Redesigning a minibinder for 2-C-methyl-D-erythritol 2,4-cyclodiphosphate synthase

The target is 2-C-methyl-D-erythritol 2,4-cyclodiphosphate synthase from Gammaproteobacteria.

Target sequence: MRIGHGFDVHKFGGENPLIIGGVRIPYPQGLLAHSDGDIALHAATDALLGAAALGDIGSLFPDTDSAYKGKNSRLLLRAAWKLITAKGYRLGNLDITLIFQEPKIALHIPQMRMHIAEDLGCCYIDDINIKATTTELLGFIGRGEGIACEAVGLLIR

Starting binder sequence: QDREELLYAMINIYKFYRRVFGEERDSFDGFYDYFMDNFGEYLDDIDRDELRRMLRRAYERGRQ

Predicted structure:
């Protein structure tokens, strides 16, 4: 069994919609990013790549590769998963923690879990968990300046 | 924020409910109870009868 961890932080801002776990979340701001800013999929992808010892998104899928131009995070997750399964790994489970004050996303978590299960070809939705927490109004997250996400992934062969 | 965005979220929650609990628990009352137990606290500002009507619409549309 192999474990990997992913971590990502983004500032609120810009003109892009807020997209988390492949779901557009109604909110006045999105996240400042060169991609679609999907912090949950970025952290999840890095966790799974880390467990497979394949580096991270940036090193594996550089901006200059036209096959991944457009920075669709669901596409990158699927591409990473293809490489991981080619090494003989299977998903054990994936646990994602979103850390932010607003907006409230609880109603969107079921769809996020279904998106990730689809992208990983996973028959068991229970292998994918997503949860959110605040920082009790402390720090830059509590002030609404940005959000963080971490993910832990388990690979089995 | 608006009622249409909420309805879309409810439809997706019904699809998740159906996937997790299967056809033997696929009823409006089952979905309603599941939804209120897990998500009702986020919707305290909506009249309970209106919420039930919205959930019935989500159930019907999610089955199509």
């Amino acid at each position: 069994m192999r474990i990997g961890h992913g971590f990502d932080v983004h500032k609120f801002g810009g003109e892009n919609p807020l997209i988390i776990g492949g779901v557009r979340i109604p909110y006045p701001q999105g996240l400042l990013a060169h991609s679609d800013g999907d912090i949950a999929l970025h952290a999840a992808t890095d966790a799974l790549l880390g467990a497979a010892a394949l580096g991270d998104i940036g090193s594996l899928f550089p901006d200059t590769d036209s096959a991944y131009k457009g920075k669709n995070s669901r596409l990158l997750l699927r591409a990473a998963w293809k490489l991981i399964t080619a090494k003989g790994y299977r998903l054990g489970n994936l646990d994602i923690t979103l850390i932010f004050q607003e907006p409230k996303i609880a109603l969107h978590i079921p769809q996020m879990r279904m998106h990730i299960a689809e992208d990983l070809g996973c028959c068991y939705i229970d292998d994918i968990n997503i949860k959110a927490t605040t920082t009790e109004l402390l720090g830059f997250i509590g002030r609404g300046e940005g959000i963080a996400c971490e993910a832990v992934g388990l690979l089995i062969r | 924020q608006d009622r249409e965005e909420l309805l879309y979220a409810m439809i997706n929650i019904y699809k998740f409910y159906r996937r997790v609990f299967g056809e033997e628990r696929d009823s409006f009352d089952g979905f309603y109870d599941y939804f209120m137990d897990n998500f009702g606290e986020y919707l305290d500002d909506i009249d309970r009868d209106e919420l039930r009507r919205m959930l019935r619409r989500a159930y019907e549309r999610g089955r199509q």

All structures and binding outcomes here are computed predictions, not measurements.

The first design changes the binder's Lys15 to Leu and Phe21 to Tyr, and is predicted to engage the target more strongly than the starting binder. In the first helix, Lys15 only grazes the target's Met114, whereas leucine settles against it, a natural pairing of nonpolar side chains. Position 21 makes no lasting contact either way, so leucine is the likelier cause, though neither change is tested alone. This design becomes the current lead.

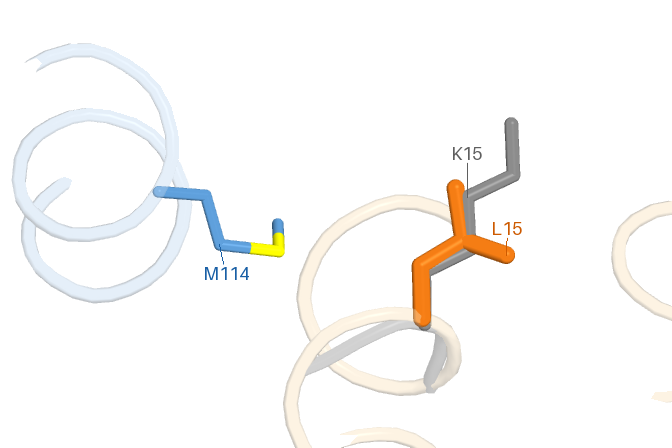
Lys15 to Leu beside Met114, with the old side chain gray, the new one orange and target residues blue. The close-ups each come from a single predicted structure, whose polar contacts are dashed; the text goes by what most predictions agree on, which may be fewer bonds.

Changing Phe16 to Glu and Phe39 to Ala greatly hinders predicted binding. In the current lead, Phe16 lies against the target's Pro110, Arg113, Met114 and Ile125, while Phe39, in the second helix, covers its Ala106, Leu107 and Pro110. The new design cannot be placed reliably on the target, plausibly because a charge and a methyl group are poor substitutes for rings on this largely nonpolar surface.

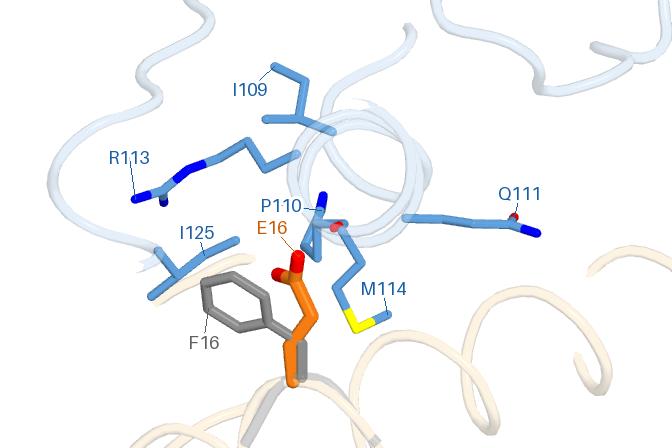
Phe16 to Glu, overlaid on the lead's pose near target residues including Pro110, Arg113, Met114 and Ile125.

What Leu15 to Phe and Phe35 to Tyr do together is sharply reduce predicted binding. Leu15 rests on the target's Met114 and Phe35 on its Leu107. Both replacements are larger and may crowd these contacts, but with no dependable model of the complex, that remains a guess.

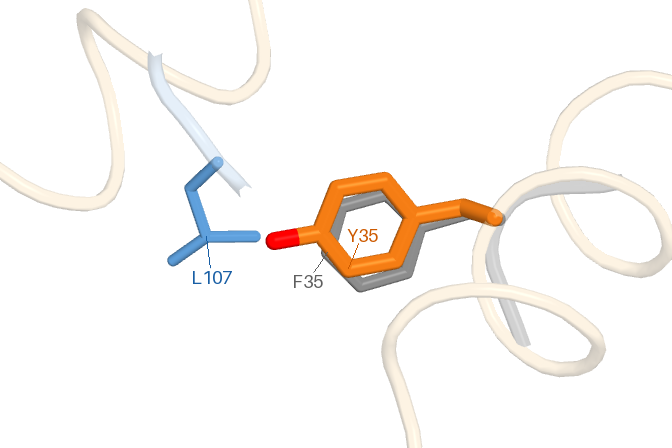
Phe35 to Tyr, overlaid on the lead's pose beside the target's Leu107.

With Tyr8 to Trp, Phe16 to Leu and Phe39 to Asp, predicted affinity is far lower than the current lead's, and the binder's position is uncertain. Tyr8 only brushes the target's Gln111, so suspicion falls on the other changes. Leucine lacks the broad face of Phe16, and aspartate would bring a charge to the target's nonpolar Leu107 and Pro110.

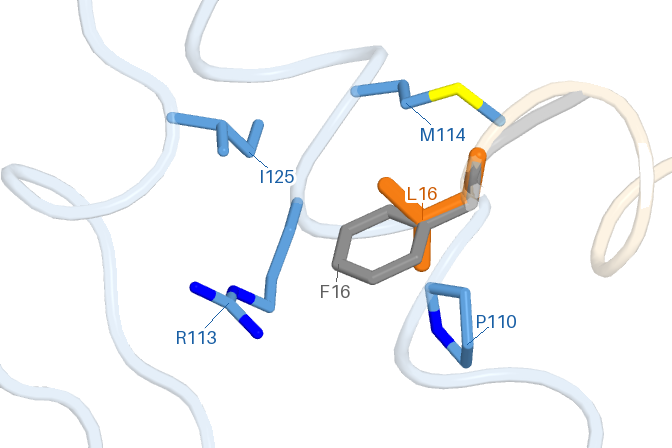
Phe16 to Leu, overlaid on the lead's pose near the target's Pro110, Arg113, Met114 and Ile125.

The design with Phe16 to Val, Arg19 to Leu and Phe39 to Tyr is predicted to engage the target much less strongly, and no convincing complex emerges. Valine is probably too short to span the patch under Phe16. Leucine also cannot make Arg19's hydrogen bond to the backbone of the target's Cys122, but the effects of these changes cannot be separated.

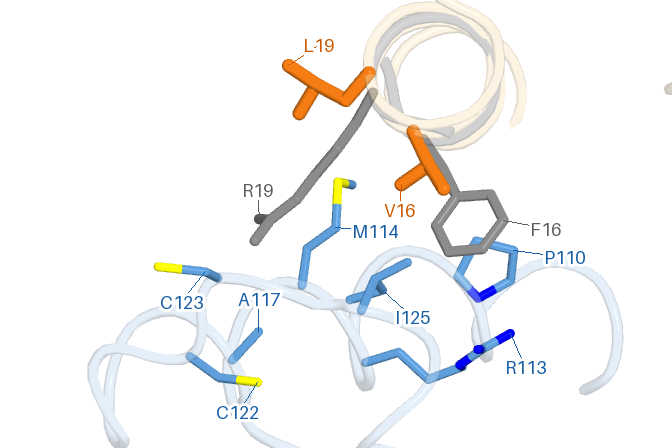
Phe16 to Val and Arg19 to Leu, overlaid on the lead's pose near the target's Pro110, Met114, Cys122 and Ile125.

For this binder, Tyr8 to Phe, Ile13 to Leu and Arg19 to Ile severely hinder computed binding, leaving its placement unresolved. Ile13 fits against the target's Leu107 and Pro110, where leucine's different branching may matter despite its equal size. Losing the Tyr8 hydroxyl or the Arg19 hydrogen bond could also contribute.

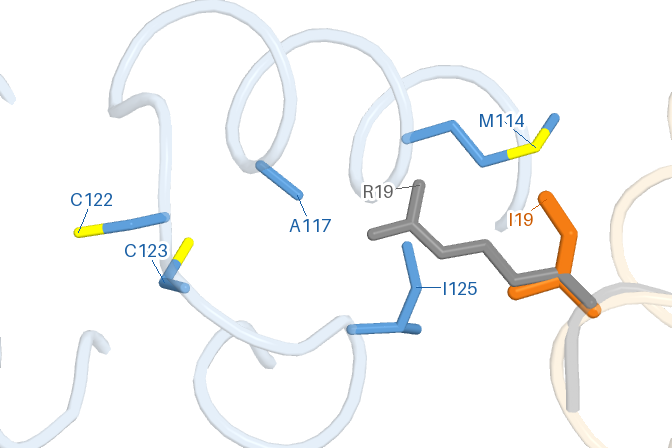
Arg19 to Ile near the target's Met114, Ala117, Cys122, Cys123 and Ile125.

The effect of Phe39 to Tyr with Asp44 to Ser is to reduce predicted binding. Tyr39 keeps the contacts with the target's Ala106 and Leu107 but loses Pro110, while loop position 44 has no persistent contact before or after. The added hydroxyl probably shifts the ring off part of its nonpolar seat.

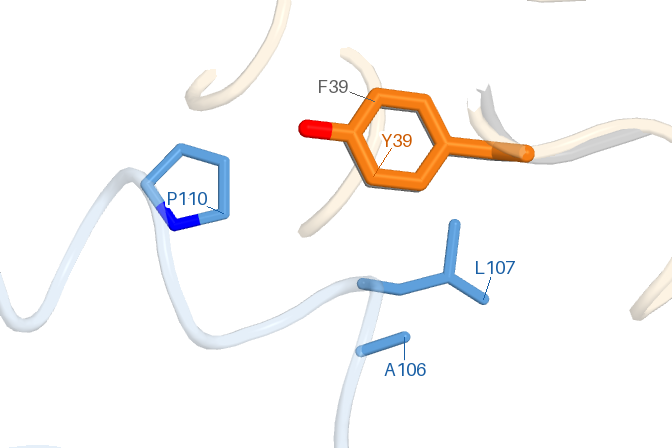
Phe39 to Tyr beside the target's Ala106, Leu107 and Pro110.

After Asn12 to Leu and Leu15 to Val, the expected affinity is much lower than the current lead's, with no trustworthy arrangement of the complex. Asn12 lies against the target's Gln111, whose amide may prefer a polar neighbor. Valine, shorter than leucine, may also struggle to reach the target's Met114.

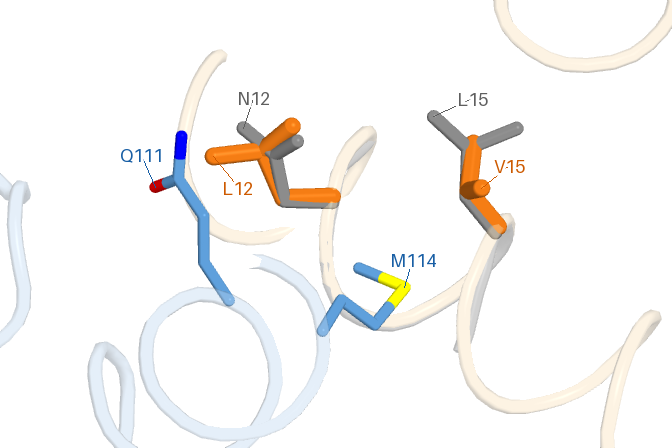
Asn12 to Leu and Leu15 to Val, overlaid on the lead's pose beside the target's Gln111 and Met114.

The design carrying Phe16 to Ile, Arg19 to Lys and Phe39 to Tyr engages the target far less strongly in the prediction and finds no clear position. Tyr39 still allowed a defined complex when paired with Ser44, so the other changes probably add harm. Isoleucine offers less surface than Phe16, and lysine may not reproduce arginine's bond to the target's Cys122 backbone.

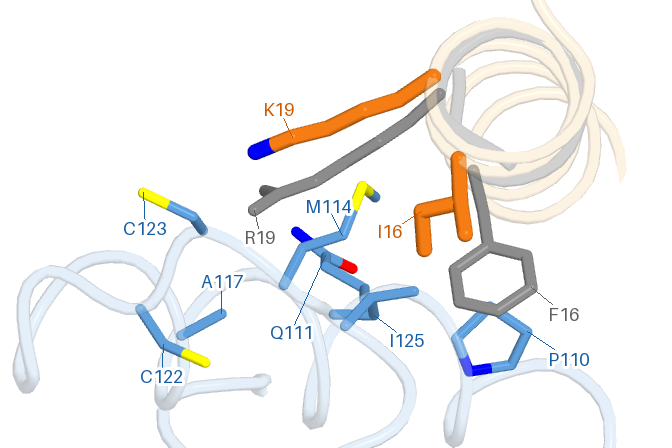
Phe16 to Ile and Arg19 to Lys, overlaid on the lead's pose near the target's Pro110, Met114, Cys122 and Ile125.

Changing Asp2 to Arg and Glu41 to Tyr badly hinders predicted binding, and the complex becomes uncertain. Neither Asp2, in the opening loop, nor Glu41, in the second helix, touches the target consistently. The contacts do not explain this result.

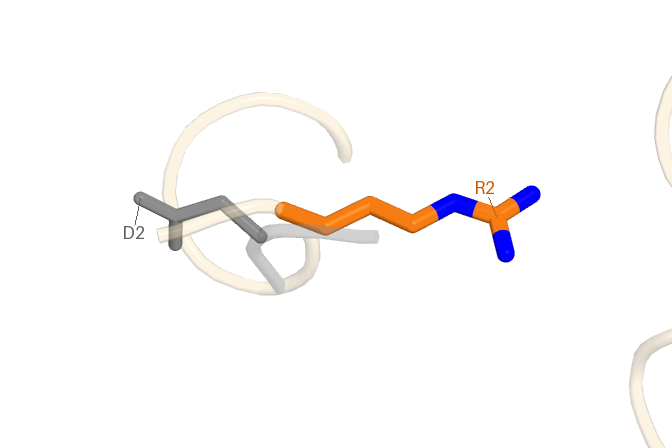
Asp2 to Arg, with no target residue near enough to draw.

What Arg19 to Lys, Val20 to Ile and Phe39 to Leu do is cut predicted binding steeply, leaving no reliable fit. Val20 only skims the target's Ile125 and has little contact to lose. A smaller side chain at 39 may cover the target's Ala106, Leu107 and Pro110 less well, though Lys19 again clouds the reading.

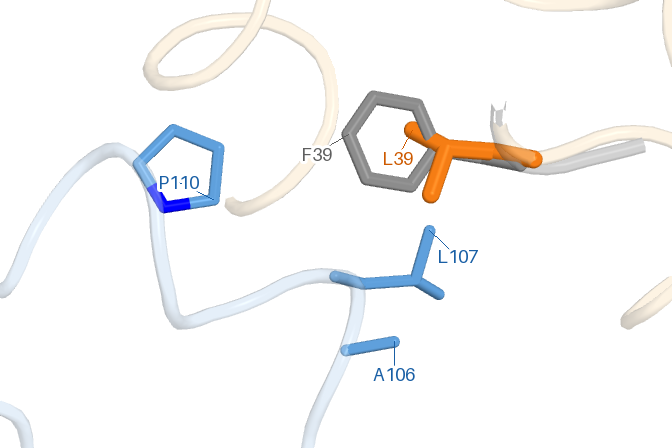
Phe39 to Leu, overlaid on the lead's pose beside the target's Ala106, Leu107 and Pro110.

With Phe16 to Glu, Arg19 to Lys and Tyr42 to Met, modelled affinity is far below the current lead's, and the binder cannot be located with confidence. Phe39 is intact this time. Glutamate might pair with the target's Arg113, but would probably suit the nearby Pro110, Met114 and Ile125 poorly. The Arg19 bond and Tyr42's contact with the target's Ala106 are also at stake.

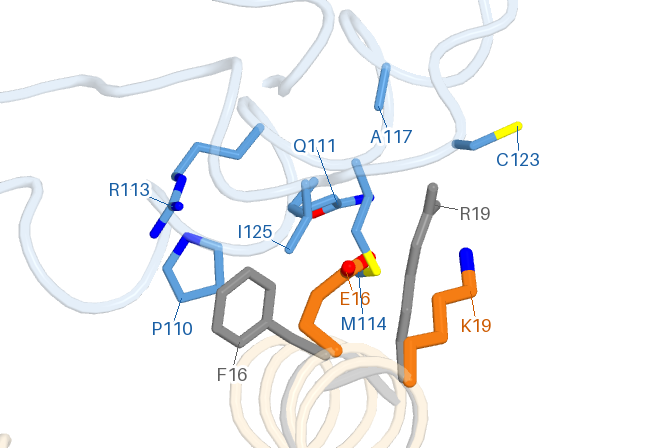
Phe16 to Glu and Arg19 to Lys, overlaid on the lead's pose near the target's Pro110, Arg113, Met114 and Ile125.

The design with Glu5 to Lys and Asn12 to Asp is predicted to engage the target much more weakly, with no settled orientation. Glu5 rests against Pro26 in a target loop, and Asn12 against the target's Gln111. Reversing one charge and adding another may upset these contacts, but which matters more is unclear.

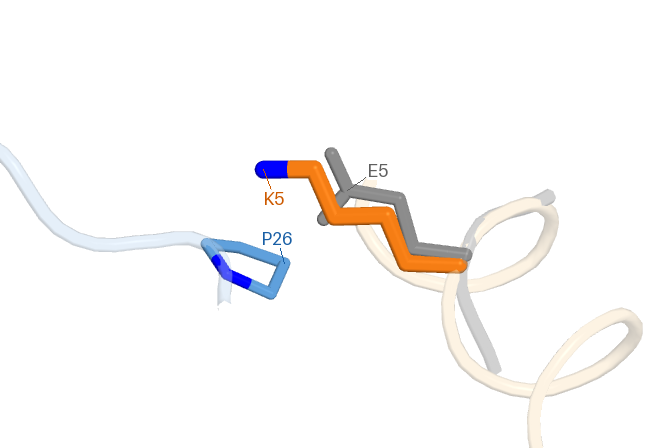
Glu5 to Lys, overlaid on the lead's pose beside the target's Pro26.

For this binder, Gln1 to Met, Tyr42 to Asn and Leu43 to Val help predicted binding. Gln1 has no stable partner, whereas methionine lays its flexible, nonpolar chain against the target's Leu107 and His108. Position 42 trades the target's Ala106 for Leu107, which position 43 only brushes before and after. The new Met1 contacts are a plausible cause, though not an isolated one. All these changes carry forward into the new current lead.

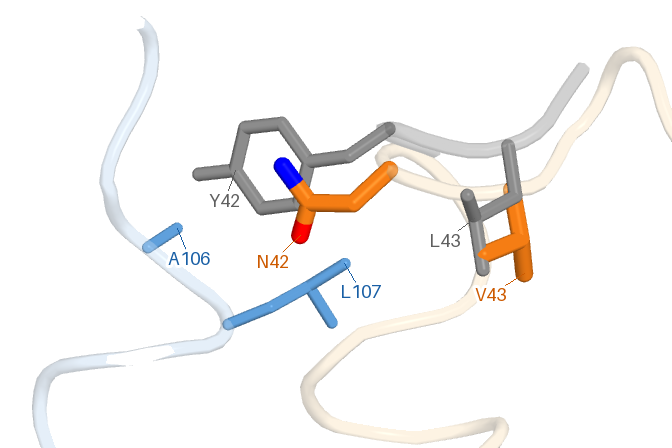
Tyr42 to Asn and Leu43 to Val near the target's Ala106 and Leu107.

The effect of Met1 to Gln, Leu15 to Lys and Arg19 to Leu is to reduce predicted binding, so the current lead stands. Position 1 loses the target's Leu107 and His108, although Lys15 still reaches its Met114. Leu19 exchanges the backbone hydrogen bond for contact with the target's Met114 and Ile125, and the binder's Asn12 gains a hydrogen bond to Gln111. The returns to starting residues may outweigh whatever those new contacts offer.

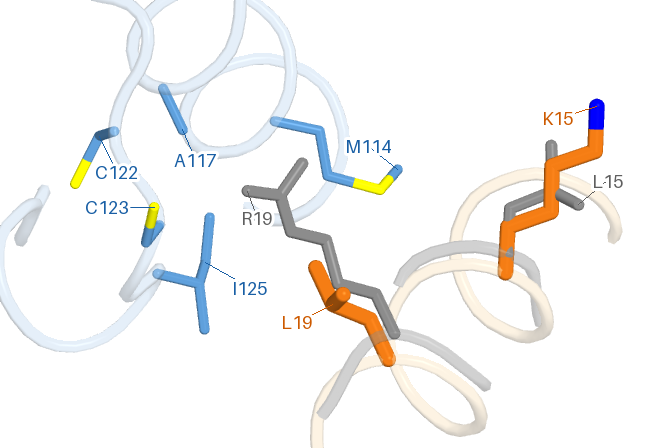
Arg19 to Leu and Leu15 to Lys near target residues including Met114, Cys122 and Ile125.

With Glu5 to Thr, Phe16 to Tyr and Phe39 to Tyr, predicted affinity is far lower, and no credible complex forms. Both rings gain hydroxyls where they meet mostly nonpolar groups around the target's Pro110, which may be costly. The shorter threonine might also lose touch with the target's Pro26.

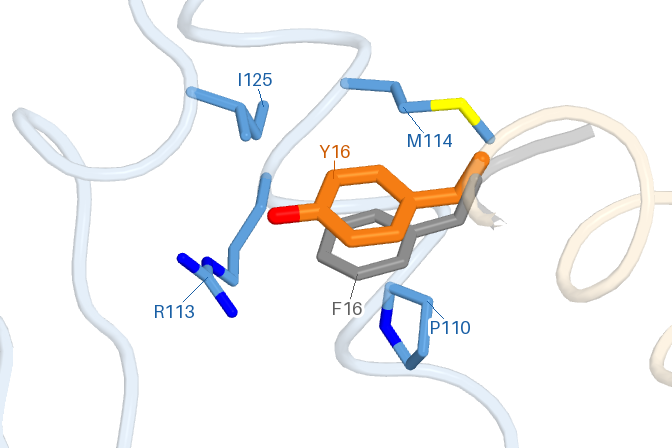
Phe16 to Tyr, overlaid on the lead's pose near the target's Pro110, Arg113, Met114 and Ile125.

The design with Arg19 to Leu and Val20 to Lys is predicted to engage the target more strongly than the current lead. Leu19 again gives up the bond to the target's Cys122 and nestles against Met114 and Ile125, now with Met1 and Leu15 retained. Where Val20 only skimmed Ile125, lysine lies along it and forms a salt bridge with the target's Asp126. These gains seem to outweigh lysine's closeness to the target's like-charged Arg113, though the credit cannot be divided. Both changes are kept.

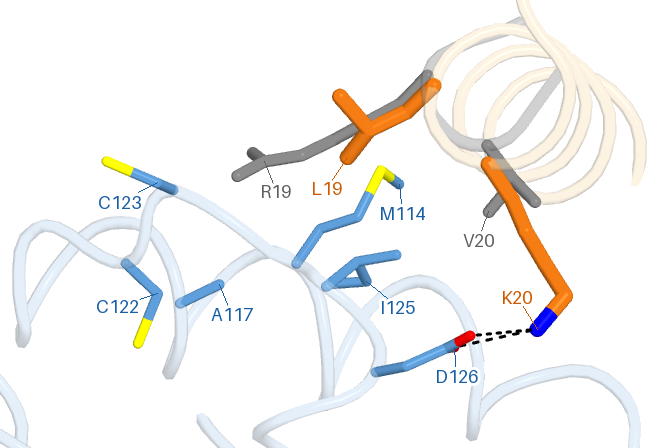
Arg19 to Leu and Val20 to Lys near target residues including Met114, Cys122, Ile125 and Asp126.

This last design is the best overall, with a confidently modelled interface and far better predicted binding than the start. It carries Met1, Leu15, Leu19, Lys20, Tyr21, Asn42 and Val43.

Final binder sequence: MDREELLYAMINIYLFYRLKYGEERDSFDGFYDYFMDNFGENVDDIDRDELRRMLRRAYERGRQ

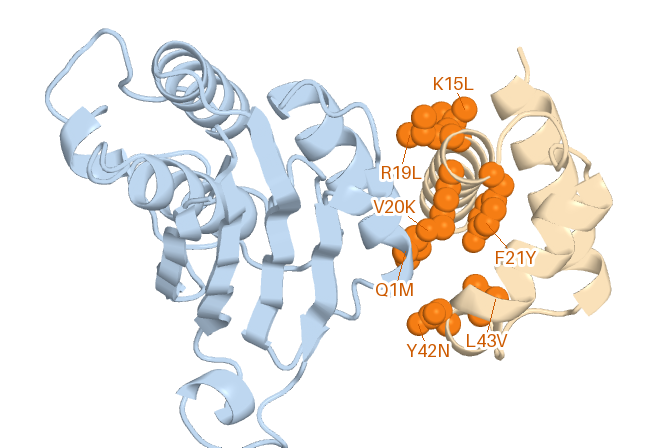
The final complex, with the target pale blue, the binder pale orange and side chains that differ from the start as orange spheres.

The predictions favor a binder that covers the target's nonpolar surface from Ala106 to Met114, together with Ile125. Phe16 and Phe39 appear central, supported by Ile13 and Phe35. Around them, the favored design has methionine at 1 for the target's Leu107 and His108, leucines at 15 and 19 for Met114, and a long, positive side chain at 20 for Ile125 and Asp126. It keeps Glu5 by the target's Pro26, and the polar Tyr8 and Asn12 by Gln111, with Tyr8 making a hydrogen bond.

The predictions argue against smaller, charged or hydroxyl-bearing replacements at 16 and 39, and for caution with valine or phenylalanine at 15 and altered charges at 5 and 12. The backbone hydrogen bond from Arg19 appears dispensable. Because every design combines changes, these preferences remain inferences about individual positions.